The target is a NIPSNAP domain-containing protein from Vibrio, possibly a single domain of it: MEVIMLYRIDPEKDLMFAREFLDKPLGSPSPGLSRVLNRMRYDPTGHQLFILTKVPFKEFVLVEMPPEREKPLVYMEEFQFSSIEEAEVELFKMRWKALTGKDLEAQLSE

The starting design is a 74-residue minibinder: MKLDVKVNPATGRAEVLTSDGRYIQIIPAGEVDGKLKLQVLEVPLDPLAEPKVLDVEVFFDLNDDDNRVTIEID

The predicted pose of the binder on its target:
């Protein structure tokens, strides 16, 4: 059994890093954004949510990888994108909501 | 075959078309001891075929200045 110390994302203090990501999703992250991103990539259930490039430069889809090696990938067909930037932004917003309970778009509109 | 791949530090992703025509996608799959764990997929060019998760463990040091990993596939 592996014990991992998990960073707890603070939706108020870390909002500046969410802004950083949405402003430049493919850029070099600051240390603070890196910590947020690393937390978002960890799922203790072993399920991994990721973006699959189906057609280079044209089609990106959200996919879930189960922890069991023999189980098939689960395609989230309603989450398809025409650019990697759009896909990464939507994934970030989903993870923000899942981990903090806050709607990131609503927070940024205040 | 060994692949020298540049990983995007914000997304944890990389993609490479190998010299023998295979399309390889590298995706983030967690963190262990301060290093990003990566999964490696072979994505068939045939759109009807399913991606294959390769049995390769890859770790990426987020503190590495050049953001490169070496991946061995068959």
């Amino acid at each position: 059994m592996e014990v991992i110390m998990l960073y707890r994302i603070d939706p108020e203090k870390d909002l500046m890093f969410a802004r950083e990501f949405l402003d430049k999703p493919l850029g070099s992250p600051s240390p603070g954004l890196s910590r947020v991103l690393n937390r978002m990539r960890y799922d203790p259930t072993g399920h991994q949510l990721f973006i699959l490039t189906k057609v280079p430069f044209k089609e990106f889809v959200l996919v879930e990888m189960p922890p069991e090696r023999e189980k098939p990938l689960v395609y989230m067909e309603e989450f398809q994108f025409s650019s990697i930037e759009e896909a990464e932004v939507e994934l970030f917003k989903m993870r923000w909501k899942a981990l903090t309970g806050k709607d990131l778009e609503a927070q940024l509109s205040e | 075959m060994k692949l020298d791949v540049k990983v995007n530090p914000a997304t944890g992703r990389a993609e490479v078309l190998t010299s023998d025509g295979r399309y390889i996608q590298i995706i983030p799959a967690g963190e262990v001891d301060g290093k990003l764990k990566l999964q490696v997929l072979e994505v068939p060019l045939d759109p009807l075929a399913e991606p294959k998760v390769l049995d390769v463990e890859v770790f990426f040091d987020l503190n590495d200045d050049d953001n490169r990993v070496t991946i061995e596939i068959d």

The site spans target strand residues Gln48, Phe50 to Thr53 and Met65, helix residues such as Asn38 and Arg41, and nearby loops. All structures, and all judgments of whether binding rises, falls or holds, come from computation rather than measurement.

Each round alters the working design, the best so far, and is compared with it. Residues belong to the binder unless marked as the target's.

## Round 1

What follows from Gly12 to Pro, Glu15 to Asn and Pro51 to Leu?

Computed binding goes down sharply. Originally, Glu15 hydrogen-bonds to target Thr53, Pro51 rests against target Leu52 and Leu73, and Gly12 grazes target Arg41. The variant cannot be placed reliably, leaving the cause unresolved.

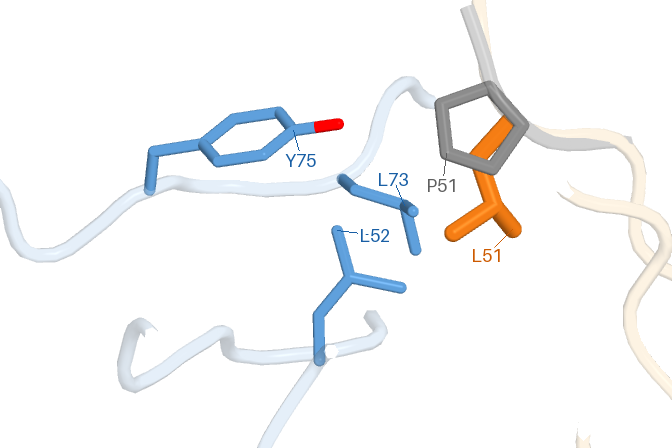
Pro51 to Leu is overlaid on the earlier pose, with the old side chain gray, the new orange, and target Leu52, Leu73 and Tyr75 blue. Only one of the repeated predictions is pictured each time, with dashes for its possible hydrogen bonds; the description keeps to bonds found in a majority of the models.

## Round 2

How do the strand substitutions Val32 to Ile and Val53 to Pro fare?

The variant is a poorer predicted binder. Position 32 makes no lasting contact, while Pro53 meets target Met65 more fully than valine does. Proline lacks a backbone NH, so a disturbed strand may outweigh that packing.

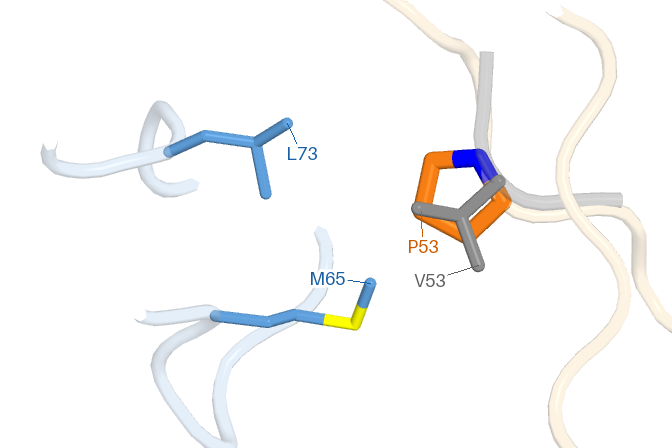
Val53 to Pro appears with target Met65 and Leu73.

## Round 3

What do Ala10 to Met, Leu41 to Ile and Leu62 to Arg do?

They give a much poorer predicted binder, with no dependable pose. Beforehand, Ala10 sits against target Pro29, Leu41 meets target Phe50, and Leu62 brushes target Asn38. Methionine might crowd the loop, but its effect is not isolated.

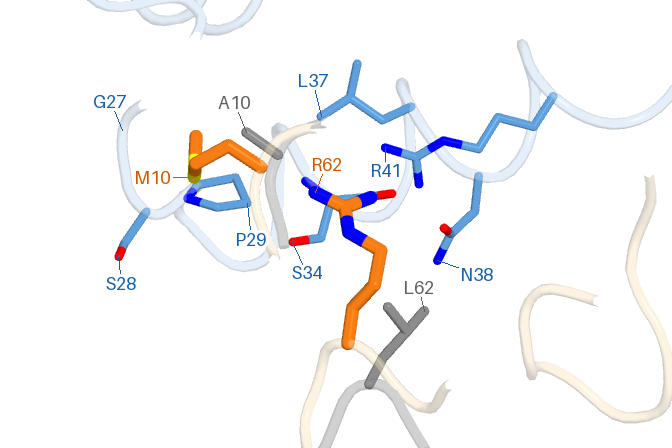
Ala10 to Met and Leu62 to Arg are overlaid on the earlier pose near target Pro29, Asn38 and Arg41.

## Round 4

What about Ala10 to Arg, Arg13 to His and Val43 to Ala?

Computed binding drops steeply, and the pose becomes uncertain. In the working design, strand residue Arg13 hydrogen-bonds to the target's Ile51 backbone and Thr53, and lies against target Ile84. Histidine probably lacks that reach, though bulk at position 10 or trimming the lightly engaged Val43 could contribute.

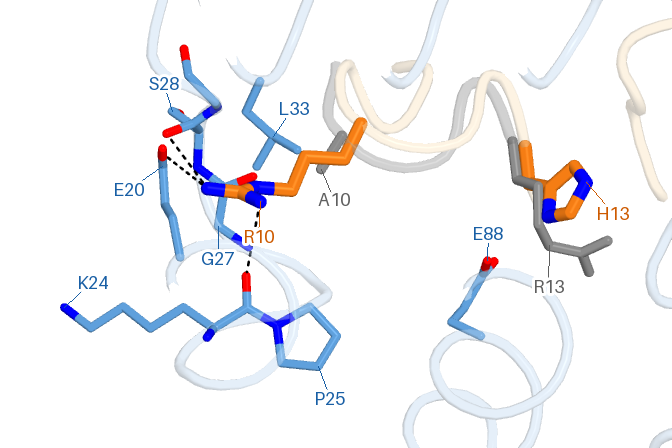
Ala10 to Arg and Arg13 to His appear with target residues including Pro25, Pro29 and Glu88.

## Round 5

How does Val32 to Ile fare with Leu54 to Ser?

Computed binding is essentially unchanged, and the starting design is kept. Neither strand position steadily touches the target, although Glu15 loses its packing against target Thr53. This points toward Pro53 as the liability in round 2.

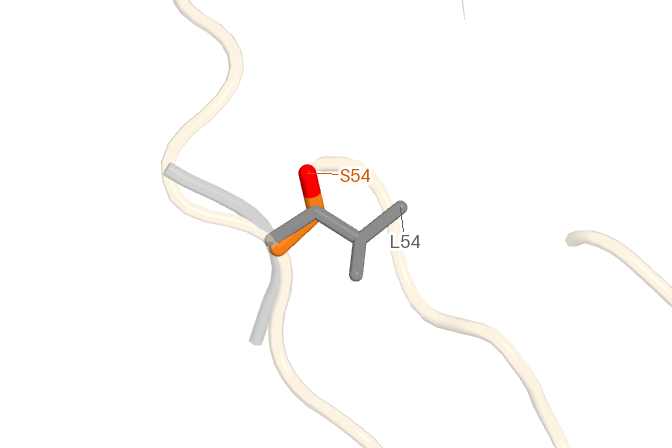
Leu54 to Ser is shown, with no target residue close enough to draw.

## Round 6

What comes of Ala10 to Gly, Phe60 to Leu and Asn63 to Leu?

This is a better predicted binder, and all three substitutions enter the working design. Gly10 gives up contact with target Pro29 but keeps the backbone hydrogen bond to target Arg41. Positions 60 and 63 have no stable target contacts. A small, flexible residue may suit the loop at 10, but the contacts do not explain the gain.

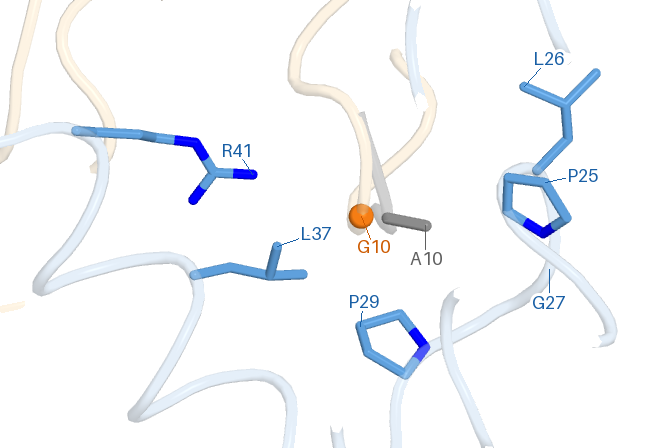
Ala10 to Gly appears with target residues including Leu26, Pro29 and Arg41.

## Round 7

Where do Ala29 to Gln and Glu50 to Pro lead?

Computed binding goes down. Gln29 adds a hydrogen bond to target Gln48, and others form elsewhere, but loop position 50 loses its bond to target Tyr75. Pro9 and Leu36 also lose packing against target Pro29 and Arg41, respectively. These losses may outweigh the new bonds.

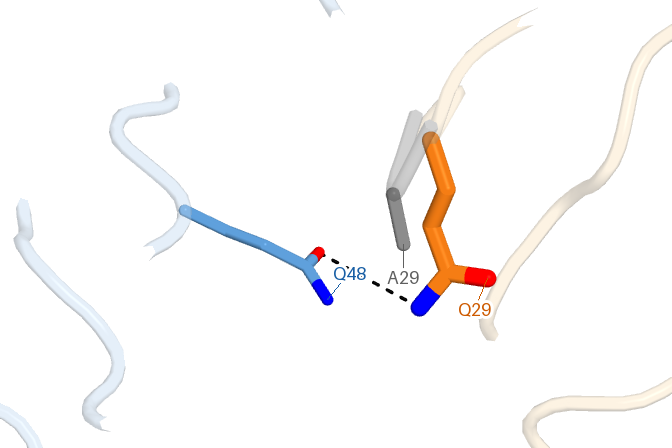
Ala29 to Gln is shown beside target Gln48.

## Round 8

What happens with Thr11 to His and Ile27 to Trp?

The result is a far poorer predicted binder that cannot be positioned with confidence. Loop residue Thr11 previously meets target Glu88, and strand residue Ile27 meets target Phe50. Either new ring could be too bulky for its space.

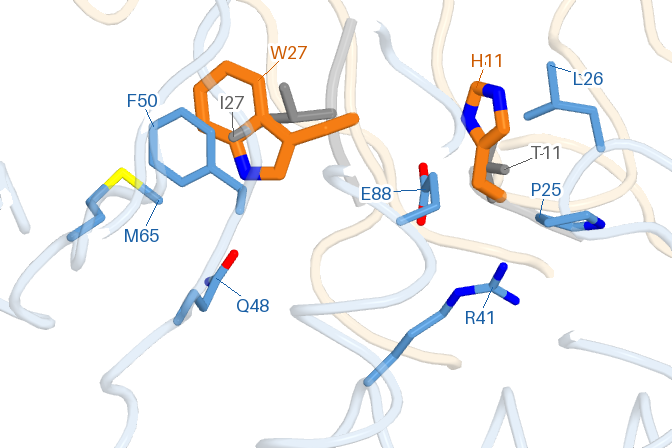
Thr11 to His and Ile27 to Trp appear with target residues including Phe50 and Glu88.

## Round 9

What is the effect of Glu15 to Gln and Glu57 to Gln?

Computed binding falls a long way. Gln15 keeps the hydrogen bond to target Thr53 without the packing, while Arg13 and Glu31 lose packing against target Ile84 and Asn38, respectively. Position 57 has no steady contact. Both substitutions remove negative charge, which at 15 might help orient nearby Arg13.

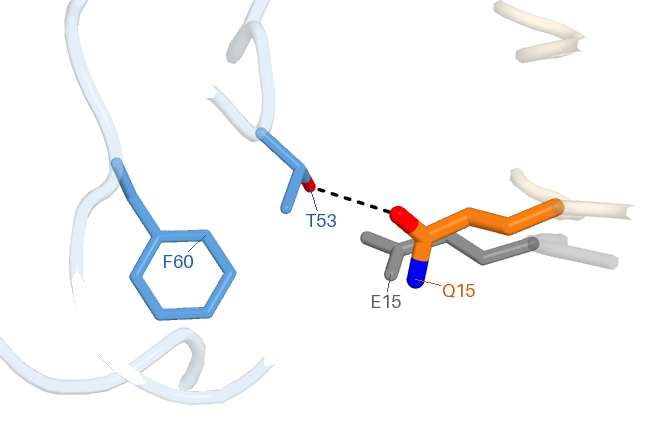
Glu15 to Gln is drawn with target Thr53 and Phe60.

## Round 10

How do Gly12 to Trp, Ala29 to Thr and Glu57 to Tyr perform?

They make a poorer predicted binder. Thr29 reaches target Phe50 as well as Gln48, but neither new aromatic residue finds a lasting partner. Leu36 loses contact with target Arg41, and Gln39 with target Met65, suggesting a less favorable overall fit.

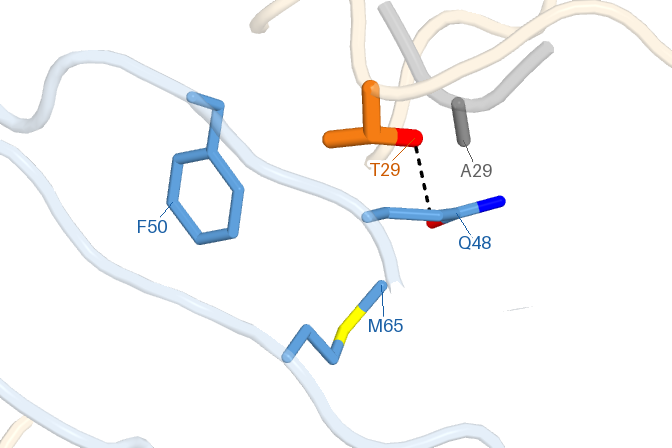
Ala29 to Thr appears with target Gln48, Phe50 and Met65.

## Round 11

What results from Glu15 to Asp and Glu31 to Asp?

Computed binding holds about level, and neither is kept. Asp15 retains the hydrogen bond to target Thr53 but not the packing, and Asp31 adds a bond to target Asn38. Alongside round 9, this suggests charge matters more than length at 15, although Asp31 could be compensating.

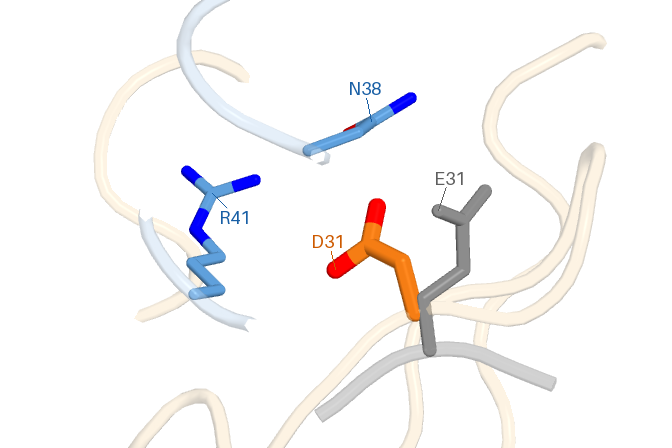
Glu31 to Asp is shown with target Asn38 and Arg41.

## Round 12

What do Glu15 to Pro, Gln25 to Ile and Val32 to Asn bring?

Computed binding goes down heavily, with no trustworthy pose. Glu15 and Gln25 normally hydrogen-bond to target Thr53, the latter to its backbone. Neither replacement side chain can do so, and proline may also distort the strand.

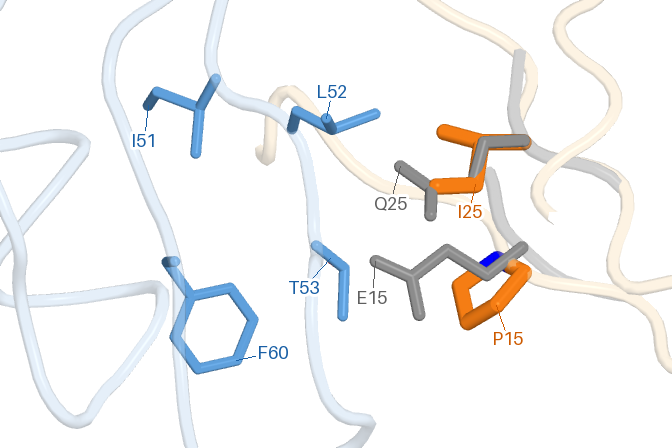
Gln25 to Ile and Glu15 to Pro are overlaid on the earlier pose beside target Ile51, Leu52, Thr53 and Phe60.

## Round 13

How does the design respond to Gln39 to Leu and Pro51 to Ala?

It becomes a far better predicted binder, and both substitutions are carried forward. Whereas Gln39 touches target Met65, Leu39 also reaches target Gln48 and Phe50, plausibly suiting this largely nonpolar patch. In the loop, Ala51 keeps target Leu52, releases target Leu73 and gains a backbone hydrogen bond to target Tyr75, perhaps through its newly available NH. Val43 and Glu50 also gain packing, though Asn8, Pro9 and Ala29 lose contacts. Neither substitution can be credited alone.

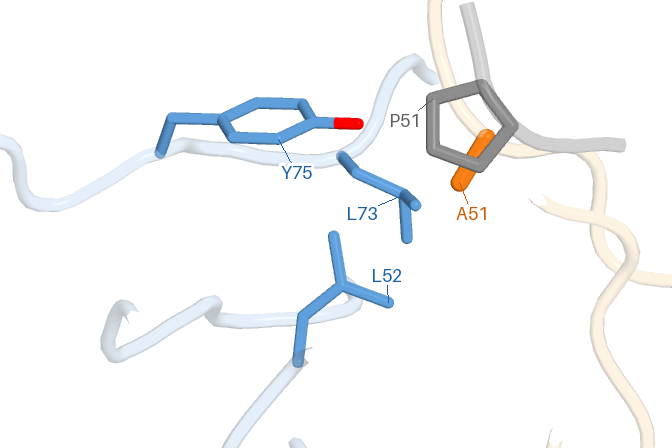
Pro51 to Ala appears with target Leu52, Leu73 and Tyr75.

## Round 14

What follows from Leu17 to Glu and Val53 to Pro?

Computed binding goes down sharply. Val53 by now nestles against target Met65, Arg69 and Leu73, with a backbone hydrogen bond to that arginine. Pro53 loses both interactions with target Arg69. As in round 2, proline seems ill-suited to this strand, though Glu17, without steady target contact, could act indirectly.

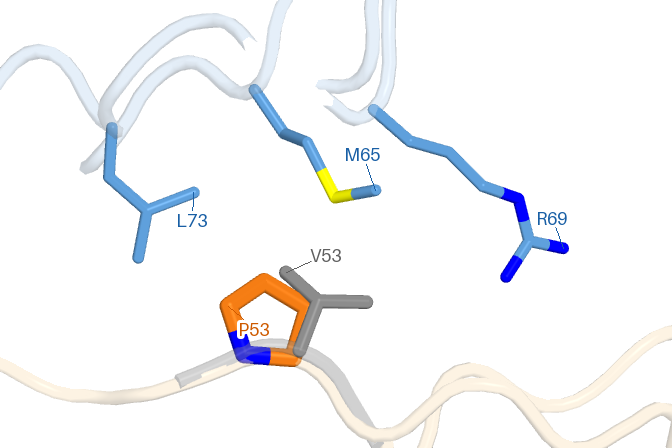
Val53 to Pro is drawn with target Met65, Arg69 and Leu73.

## Round 15

What about Pro9 to Tyr and Pro28 to Ala?

The pair yields a poorer predicted binder. Tyr9 gains a backbone hydrogen bond to target Arg41, but Ala28 only skims that arginine, against which Pro28 packs. Lost packing or lost proline rigidity may be responsible.

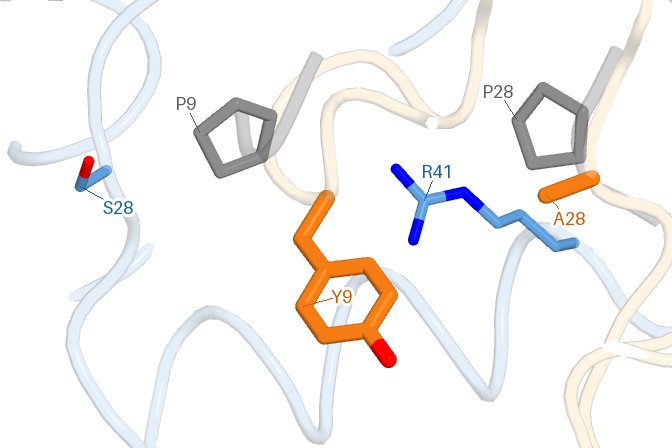
Pro9 to Tyr and Pro28 to Ala appear with target Ser28 and Arg41.

## Round 16

How do Glu50 to Lys and Leu54 to Ser fare?

Computed binding goes down. Position 50 leaves target Tyr75, and Ala51 loses its hold on target Leu52 and Tyr75. Lysine is the likelier cause, since Ser54 appears tolerated in round 5, although here it removes a faint contact with target Arg69.

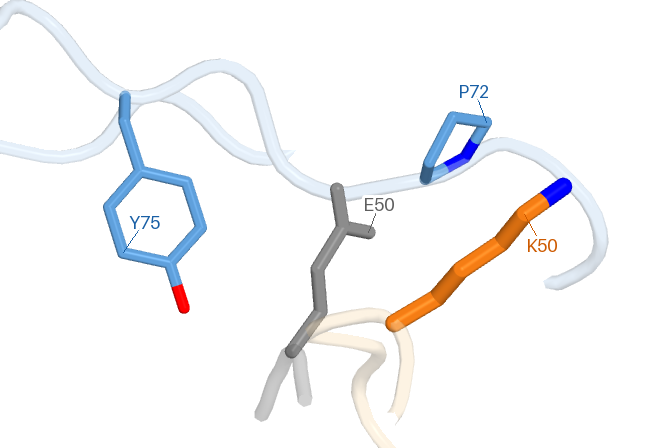
Glu50 to Lys is shown with target Pro72 and Tyr75.

## What the target wants

The best design comes from round 13 and is a far better predicted binder than the start: MKLDVKVNPGTGRAEVLTSDGRYIQIIPAGEVDGKLKLLVLEVPLDPLAEAKVLDVEVFLDLLDDDNRVTIEID

It carries Ala10 to Gly, Gln39 to Leu, Pro51 to Ala, Phe60 to Leu and Asn63 to Leu, and its interface is modelled with confidence.

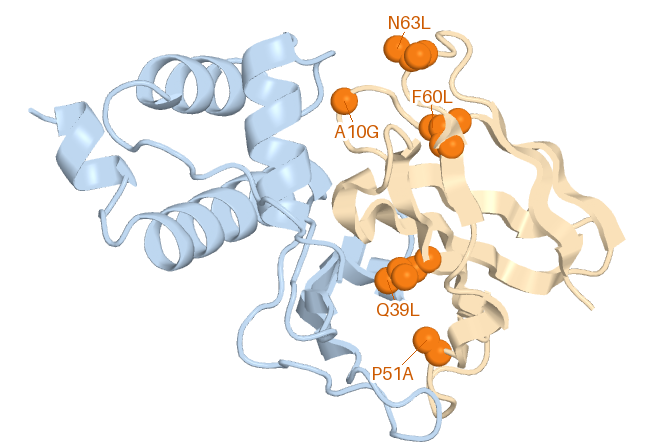
The final complex shows the target in pale blue, the binder in pale orange, and side chains differing from the start as orange spheres.

The predictions favor medium-sized aliphatic side chains around target Phe50 and Met65, supplied by Ile27, Leu39, Leu41 and Val53. Around target Thr53 they favor hydrogen bonding from Arg13, Gln25 and an acidic residue at 15. Glu50 and Ala51 suit target Tyr75, while Pro28 and a small residue at 10 suit the region around target Arg41.

They disfavor bulk at 10 or 27, proline at 53, loss of the acid at 15, and proline or lysine at 50. Because every round combines substitutions, these preferences remain inferences.